Nanobody variants against a GYD domain-containing protein

The target was a GYD domain-containing protein. Its site combined helices, loops and a strand, with a hydrophobic patch bordered by acidic side chains.

Target sequence: MKFIVRLTHSPDNCWARPENQEKATEFQQRLENVDEELGVTVHSAFVAPNEHTFYLVLDAESFEGVVGLLGPPVLEDHEADITPVMSIVGAMDVIGIE

Starting nanobody (VHH): EVQLLESGGGEVQPGGSLRLSCAASGFTISDYLTSWYRQAPGKQREWVSVILPSGLIQYAESVKGRFTISRDNAKNTLYLQMSSLRAEDTAVYYCAKFPPVTPYSFRPEYIYWGQGTLVTVKP

Modelled complex:
Amino acid sequence: MKFIVRLTHSPDNCWARPENQEKATEFQQRLENVDEELGVTVHSAFVAPNEHTFYLVLDAESFEGVVGLLGPPVLEDHEADITPVMSIVGAMDVIGIE
Amino acid sequence: EVQLLESGGGEVQPGGSLRLSCAASGFTISDYLTSWYRQAPGKQREWVSVILPSGLIQYAESVKGRFTISRDNAKNTLYLQMSSLRAEDTAVYYCAKFPPVTPYSFRPEYIYWGQGTLVTVKP
Repeated sequence: MKFIVRLTHSPDNCWARPENQEKATEFQQRLENVDEELGVTVHSAFVAPNEHTFYLVLDAESFEGVVGLLGPPVLEDHEADITPVMSIVGAMDVIGIE
Repeated sequence: EVQLLESGGGEVQPGGSLRLSCAASGFTISDYLTSWYRQAPGKQREWVSVILPSGLIQYAESVKGRFTISRDNAKNTLYLQMSSLRAEDTAVYYCAKFPPVTPYSFRPEYIYWGQGTLVTVKP
């Protein structure tokens, strides 16, 4: 199952600030070395710094695995929109009879 | 009326053990992501451990192998078993209840925090 995750923080919680660099480094390491128990693969990860937003494209066995990847460190400082998605080709197969 | 009441803090020698409790009321603890955090004097609040509704558990690297998070659903209580304690573990420990994490929307403004319990590891 695929998910698109949008993580948005307030400027006060910006992880580019010096006091938050450890959080940012830890997040990068989590994305590069995902705990196998989570059943999550990071397909892509992007930042839109002018909008204080991260975008992730994930493959996951479960929604809870996605929540576990984000954890409390990320979820403490960010609003999260976690959208289950499918490829357009896959969507056409599901609804293509009509 | 979400309430979180931590207890079990105290003084301990290096290498010692403590068990922290967080009694929850106003919600069912197994329905929500619940977590332990800590804050040492002059430092930012630091995440320690989390347990998800399914029982999936994650730990901060600094406490892996020494701390164990658990919950007792019948008592509606979250626990943190701490062992092999070190001076750097000295902090006020907080439990936290996160709002529902569902597809499409999560907002951190609705995290509820306990009042905290002090753990002091003597040097």

All structures and binding changes here were computed, and none was checked by experiment. Numbering is sequential along each chain and follows no antibody scheme.

In the starting model, the nanobody's framework gathered around target Pro72 and Glu76, CDR2 met target Glu64, and CDR3 paired its backbone with the target strand at Ala80 and Ile82. Each variant was made from and compared with the template, meaning the best design up to that point.

Variant 1 changed glutamine 58 to histidine in CDR2 and threonine 102 to leucine in CDR3. Gln58 had hydrogen-bonded to target Asp35, while Thr102 had grazed target Phe63. Predicted affinity decreased. No reliable bound structure emerged, so loss of the Asp35 bond was only a possible explanation.

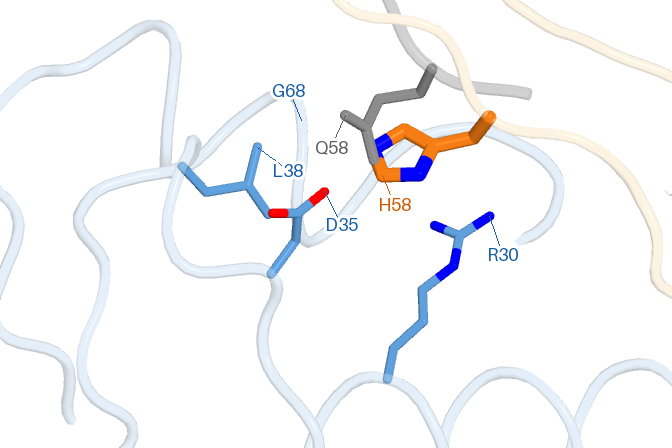
Glutamine 58 to histidine near target Asp35 and Leu38, with the old side chain gray, the new one orange and target residues blue. These views use one predicted model apiece and draw its polar contacts as dashes; the text counts only contacts that most of the models share.

Variant 2 changed threonine 102 to asparagine and tyrosine 104 to leucine, both in CDR3. Thr102 had skimmed target Phe63, and Tyr104 had rested on target Thr83 and Pro84 while bonding backbone to backbone with Ile82. Predicted affinity stayed about level, and the template was kept. Asn102 made no lasting contact and Leu104 retained only the backbone bond, suggesting that the tyrosine ring was dispensable.

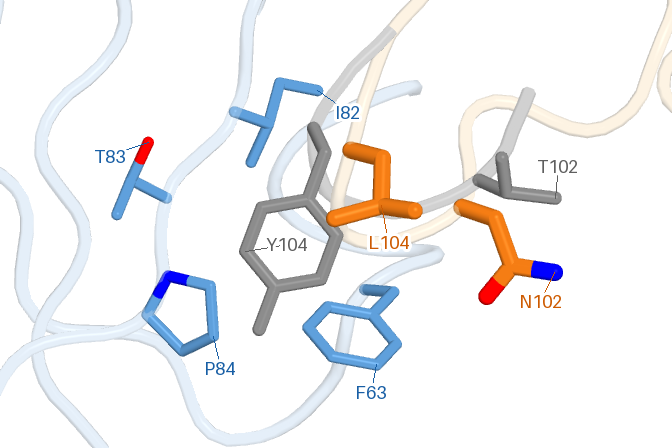
Tyrosine 104 to leucine and threonine 102 to asparagine, with target Phe63, Ile82, Thr83 and Pro84.

Variant 3 combined serine 54 to histidine in CDR2 with valine 101 to leucine in CDR3. Ser54 had hydrogen-bonded to target Glu64 through both backbone and side chain, and Val101 had contacted target Val67. The result was expected to be a weaker binder. Its placement was uncertain, though either larger side chain might have crowded the interface.

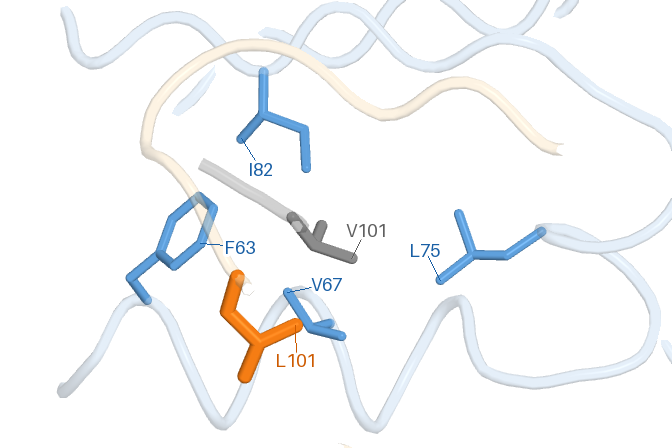
Valine 101 to leucine, with target Phe63, Val67 and Leu75.

Variant 4 changed tyrosine 104 to glycine and phenylalanine 106 to arginine in CDR3. Tyr104 had covered target Thr83 and Pro84, and Phe106 had lain against target Leu75 and Ala80, with a backbone bond to the latter. Predicted affinity increased, and this became the template. Gly104 kept the backbone bond to target Ile82. Arg106 formed a salt bridge with target Asp81, despite lying near target Arg6, while binder Arg107 lost its bridge to Glu79. The new charge pair or a more flexible loop may have helped, but their effects could not be separated.

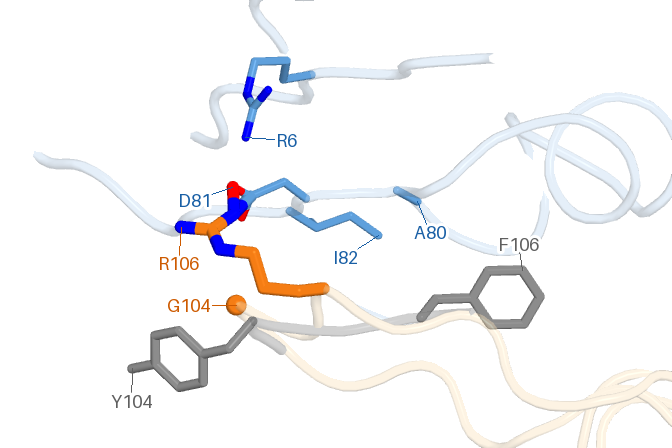
Phenylalanine 106 to arginine and tyrosine 104 to glycine near target Arg6, Asp81 and Ile82, with the old binder overlaid on the new pose.

Variant 5 paired serine 35 to tryptophan in CDR1 with proline 103 to leucine in CDR3. Ser35 had touched target Pro72, and Pro103 had sat against target Phe63 and Pro84. Predicted affinity decreased sharply, and no dependable complex was modelled. Tryptophan may have been too bulky beside Pro72, or leucine a poor shape for its site.

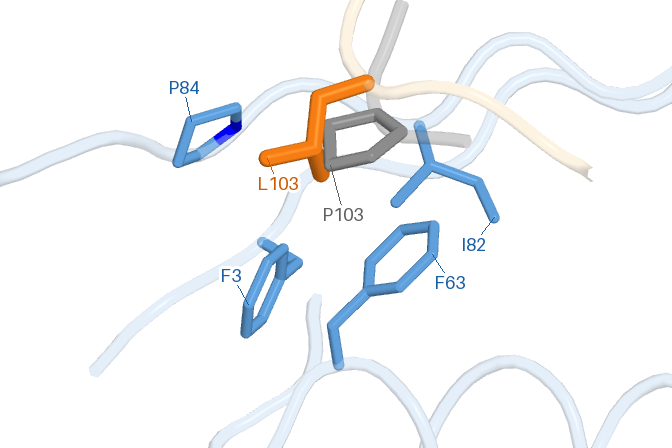
Proline 103 to leucine, with target Phe3, Phe63 and Pro84.

Variant 6 carried one CDR2 replacement, serine 54 to glycine, removing a hydroxyl that had bonded to target Glu64. It was expected to be a stronger binder and became the template. Gly54 preserved the backbone bond to Glu64. Elsewhere, binder Arg45 lost its salt bridge to target Glu76, and Arg106 no longer lay near target Arg6. Glycine perhaps let the turn meet Glu64 with less strain.

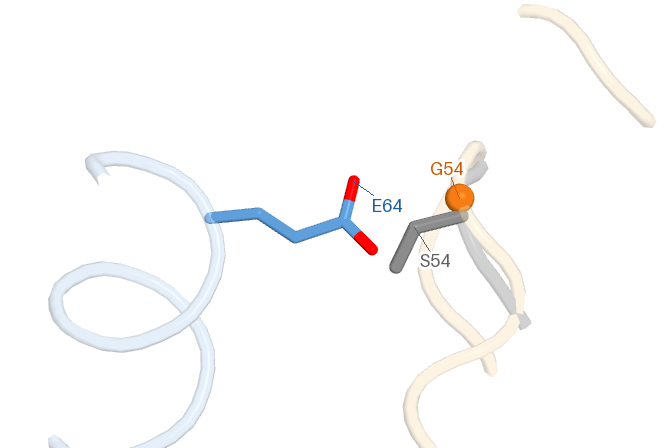
Serine 54 to glycine beside target Glu64.

Variant 7 changed serine 35 to valine in CDR1 and proline 53 to leucine in CDR2. In this template they had only brushed target Pro72 and Glu64, respectively. Predicted affinity decreased. Val35 packed against Pro72, Leu53 stayed peripheral, and binder Trp47 gained contact with target Glu26, but Leu52 left target Val67. That loss may have outweighed the gains, although the contacts gave no clear answer.

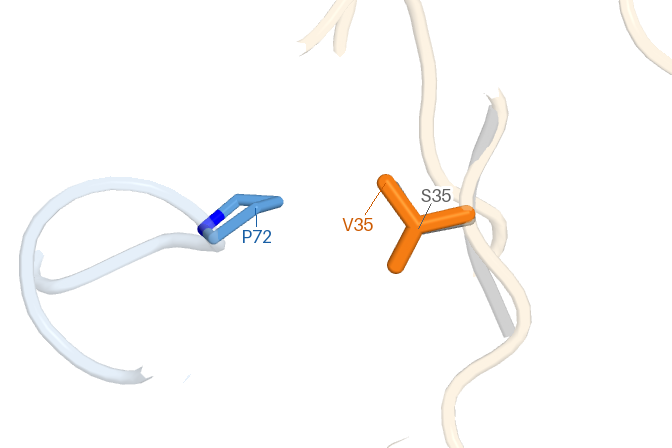
Serine 35 to valine beside target Pro72.

Variant 8 combined leucine 33 to phenylalanine in CDR1 with glutamine 58 to arginine in CDR2. Leu33 had lightly touched target Val67, Pro72 and Leu75, while Gln58 had bonded to target Asp35 and leaned on Leu38. A much weaker binder was predicted, with no trustworthy pose. As in variant 1, losing glutamine may have mattered, even though arginine could in principle pair with aspartate.

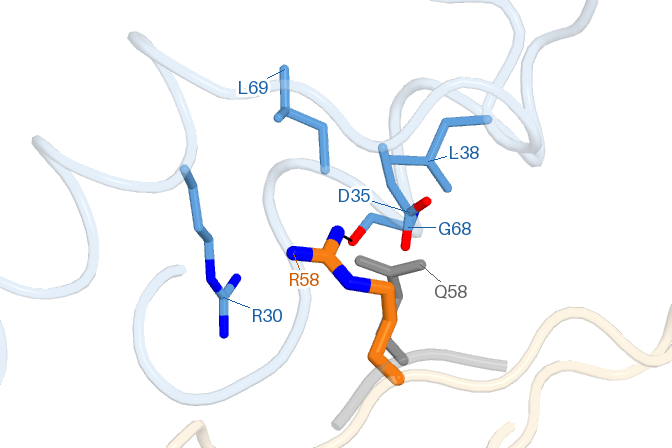
Glutamine 58 to arginine, with target Arg30, Asp35 and Leu38.

Variant 9 paired leucine 33 to phenylalanine with isoleucine 111 to leucine in CDR3. Leu33 had bordered the hydrophobic patch, and Ile111 had rested on target Glu76. Predicted affinity decreased. Phe33 reached target Val67, but Leu111 hardly met Glu76. Binder Tyr37 lost its bond to target Pro72, Phe98 left Leu75, and Trp113 left Glu76, suggesting that the replacements disturbed their neighbours.

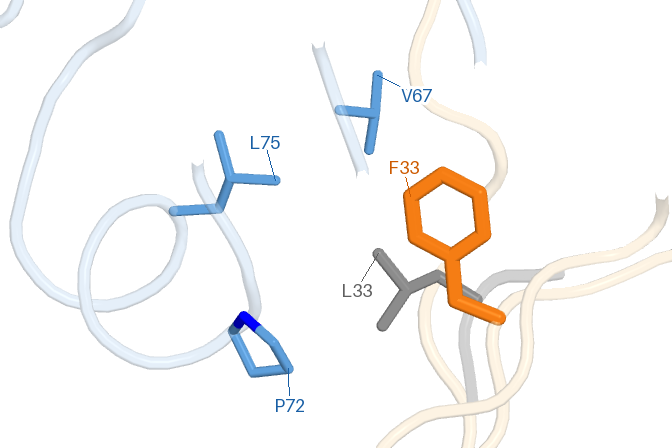
Leucine 33 to phenylalanine, with target Val67, Pro72 and Leu75.

Variant 10 changed leucine 56 to arginine in CDR2 and phenylalanine 98 to valine in CDR3. Leu56 had lain along target Glu37 and Glu64, and Phe98 had spanned target Pro72, Leu75 and Glu76. There was a large decrease in predicted affinity. The binder could not be placed reliably, but valine was plausibly too small to fill the ring's central position.

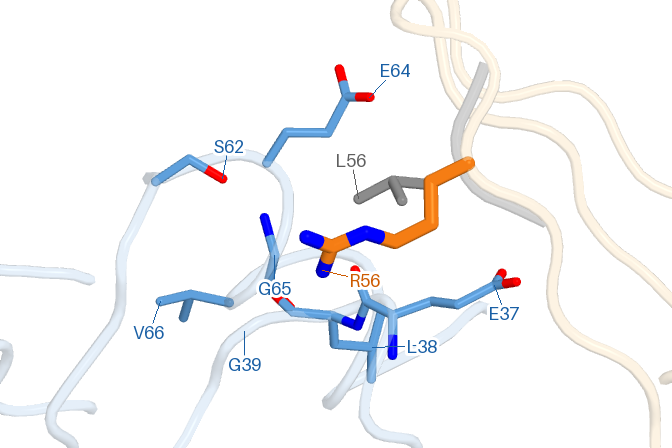
Leucine 56 to arginine, overlaid on the earlier pose near target Glu37, Leu38 and Glu64.

Variant 11 combined leucine 52 to alanine in CDR2 with valine 101 to tyrosine in CDR3. Leu52 had covered target Glu64, Val67 and Gly68, and Val101 had met target Phe63 and Val67. This was expected to be a far weaker binder, and its orientation was unresolved. Alanine may have left a gap, or tyrosine may have overfilled the space beside Val67.

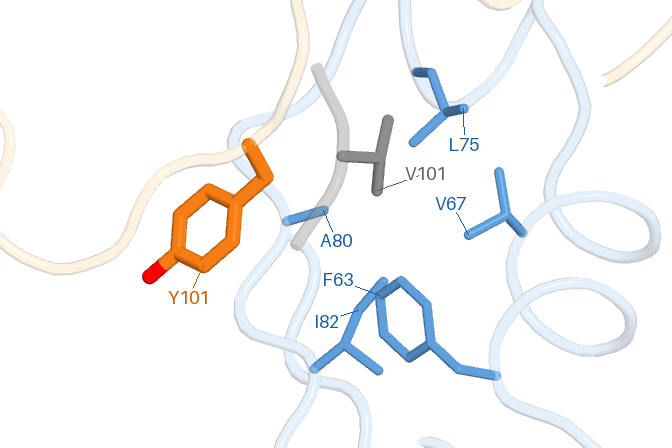
Valine 101 to tyrosine, overlaid on the earlier pose near target Phe63, Val67 and Ile82.

Variant 12 changed valine 50 to arginine and leucine 52 to arginine in CDR2. Val50 had contacted target Pro72, and Leu52 the target helix around Val67. Predicted affinity decreased steeply, with no convincing complex. Long, charged side chains were probably costly to bury on this hydrophobic surface, despite the acids around it.

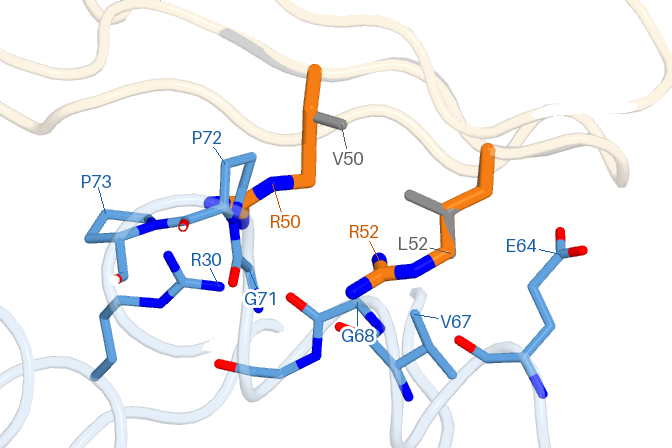
Leucine 52 to arginine and valine 50 to arginine, overlaid on the earlier pose near target Glu64, Val67 and Pro72.

Variant 13 changed only proline 103 to phenylalanine, where CDR3 had met target Phe63 and Pro84. Predicted affinity was essentially unchanged, so the template stayed. Phe103 kept both contacts and added target Phe3, while binder Arg45 regained its bridge to Glu76. Proline thus seemed unnecessary here, but extra contact brought no evident benefit.

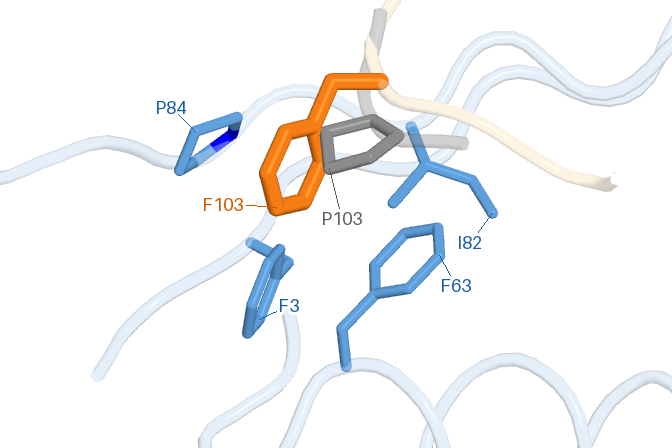
Proline 103 to phenylalanine, with target Phe3, Phe63 and Pro84.

Variant 14 changed arginine 107 to threonine, at a CDR3 position that had only grazed target Glu79. It was expected to bind about as well and was not carried forward. Thr107 had no persistent partner, and small contact gains and losses appeared elsewhere. The arginine apparently contributed little in this template.

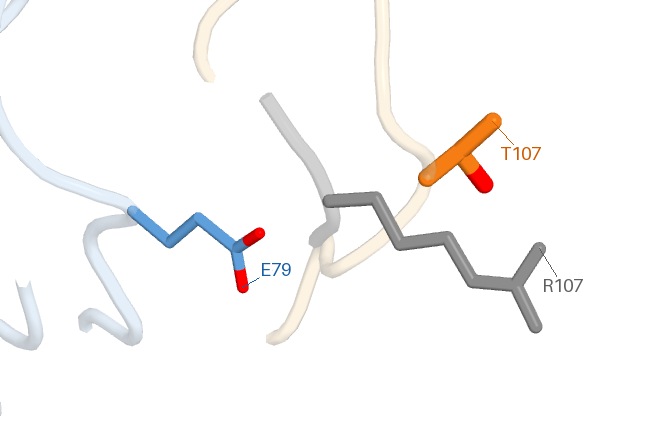
Arginine 107 to threonine beside target Glu79.

Variant 15 paired leucine 33 to glycine in CDR1 with glycine 55 to lysine in CDR2. Leu33 had skirted target Val67, Pro72 and Leu75, and Gly55 had just reached target Glu64. Predicted affinity decreased greatly, and no pose could be trusted. Such light contacts did not explain the drop, though either residue may have supported loop shape.

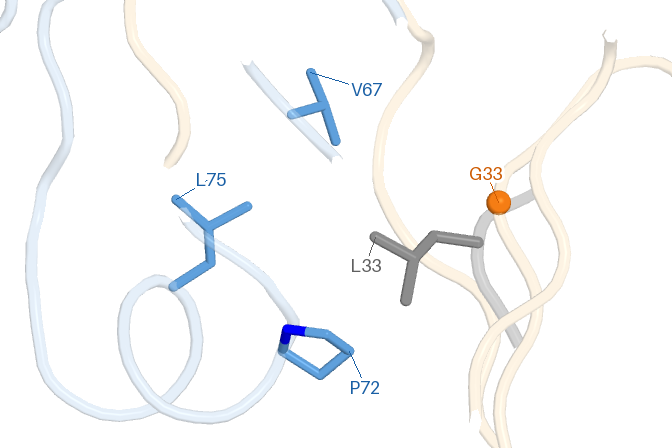
Leucine 33 to glycine, with target Val67, Pro72 and Leu75.

Variant 16 changed proline 53 to asparagine in CDR2 and arginine 106 to tyrosine in CDR3. Pro53 had brushed target Glu64, and Arg106 by then had only marginal contact with target Glu79 and Ala80. Predicted affinity increased, making this the template. Tyr106 packed against target Leu75 and Ala80, hydrogen-bonded to the Leu75 backbone and restored backbone pairing with Ala80. Asn53 stayed peripheral, but binder Gly55 gained a backbone bond to Glu64. Tyrosine's ring and hydroxyl appeared well suited, although either replacement could have contributed.

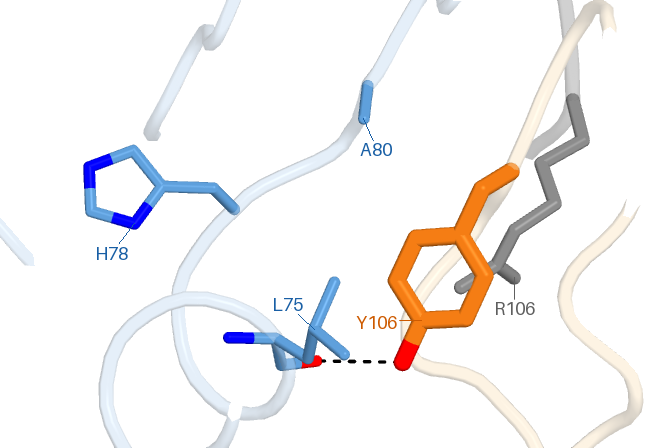
Arginine 106 to tyrosine, with target Leu75, His78 and Ala80.

Variant 17 changed proline 103 to leucine and glycine 104 to isoleucine in CDR3. Pro103 had touched target Phe63 and Pro84, and Gly104 had bonded to the target backbone at Ile82. A much weaker binder was expected. The Ile82 bond survived, but Leu103 kept only Phe63, and binder Ser105 lost its hydrogen bond to target Asp81, which paired with Arg107 instead. Adjacent branched side chains may have shifted the loop.

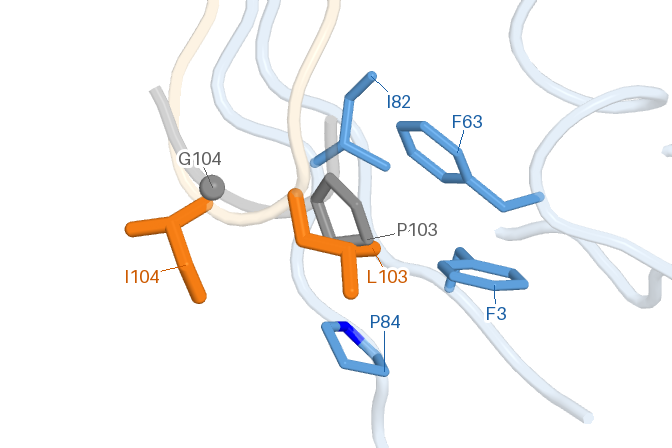
Proline 103 to leucine and glycine 104 to isoleucine, with target Phe63, Ile82 and Pro84.

Variant 18 changed glycine 104 to glutamine and arginine 107 to aspartate in CDR3. Gly104 had paired with target Ile82, and Arg107 had rested on target Glu79. Predicted affinity decreased sharply. Gln104 lost the backbone bond, Asp107 lay near the like-charged Glu79, and binder Pro103 and Ser105 lost their contacts with target Pro84 and Asp81. Charge repulsion and disrupted strand pairing were both plausible causes.

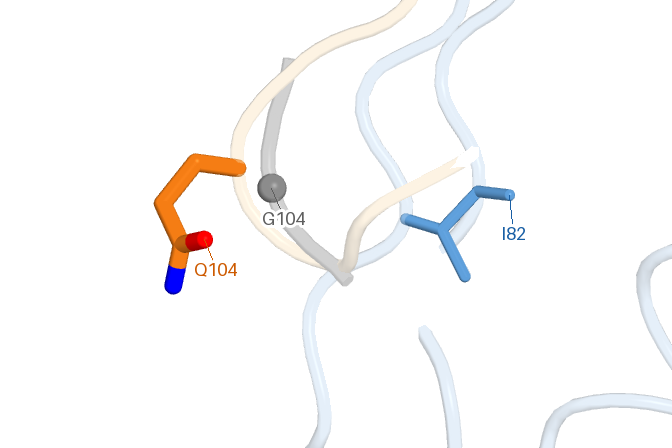
Glycine 104 to glutamine beside target Ile82.

The best design was variant 16, which carried proline 53 to asparagine, serine 54 to glycine, tyrosine 104 to glycine and phenylalanine 106 to tyrosine relative to the start. It was expected to be a far stronger binder than the starting nanobody, with moderate confidence in its modelled interface.

Final sequence: EVQLLESGGGEVQPGGSLRLSCAASGFTISDYLTSWYRQAPGKQREWVSVILNGGLIQYAESVKGRFTISRDNAKNTLYLQMSSLRAEDTAVYYCAKFPPVTPGSYRPEYIYWGQGTLVTVKP

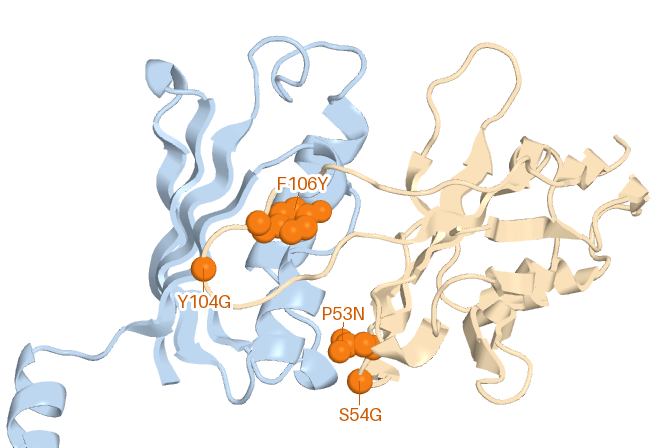
The final complex, with the target pale blue, the binder pale orange and side chains differing from the start as orange spheres.

Overall, the predictions favored hydrophobic side chains of fitting size over target Phe63, Val67, Pro72 and Leu75, supplied by binder Leu33, Trp47, Val50, Leu52, Phe98 and Val101, with proline or phenylalanine at 103. Around that core they favored precise polar contacts: binder Tyr37 and Arg45 at target Glu76, Gln58 at target Asp35, and the backbones of glycines 54 and 55 at target Glu64. Along the target strand, the preferred CDR3 had Gly104 and Tyr106 pairing with Ile82 and Ala80. They disfavored arginine in the hydrophobic core, large size changes at most core positions, an acid facing target Glu79 and disruption of the strand pairing, though each of these cautions came from paired replacements.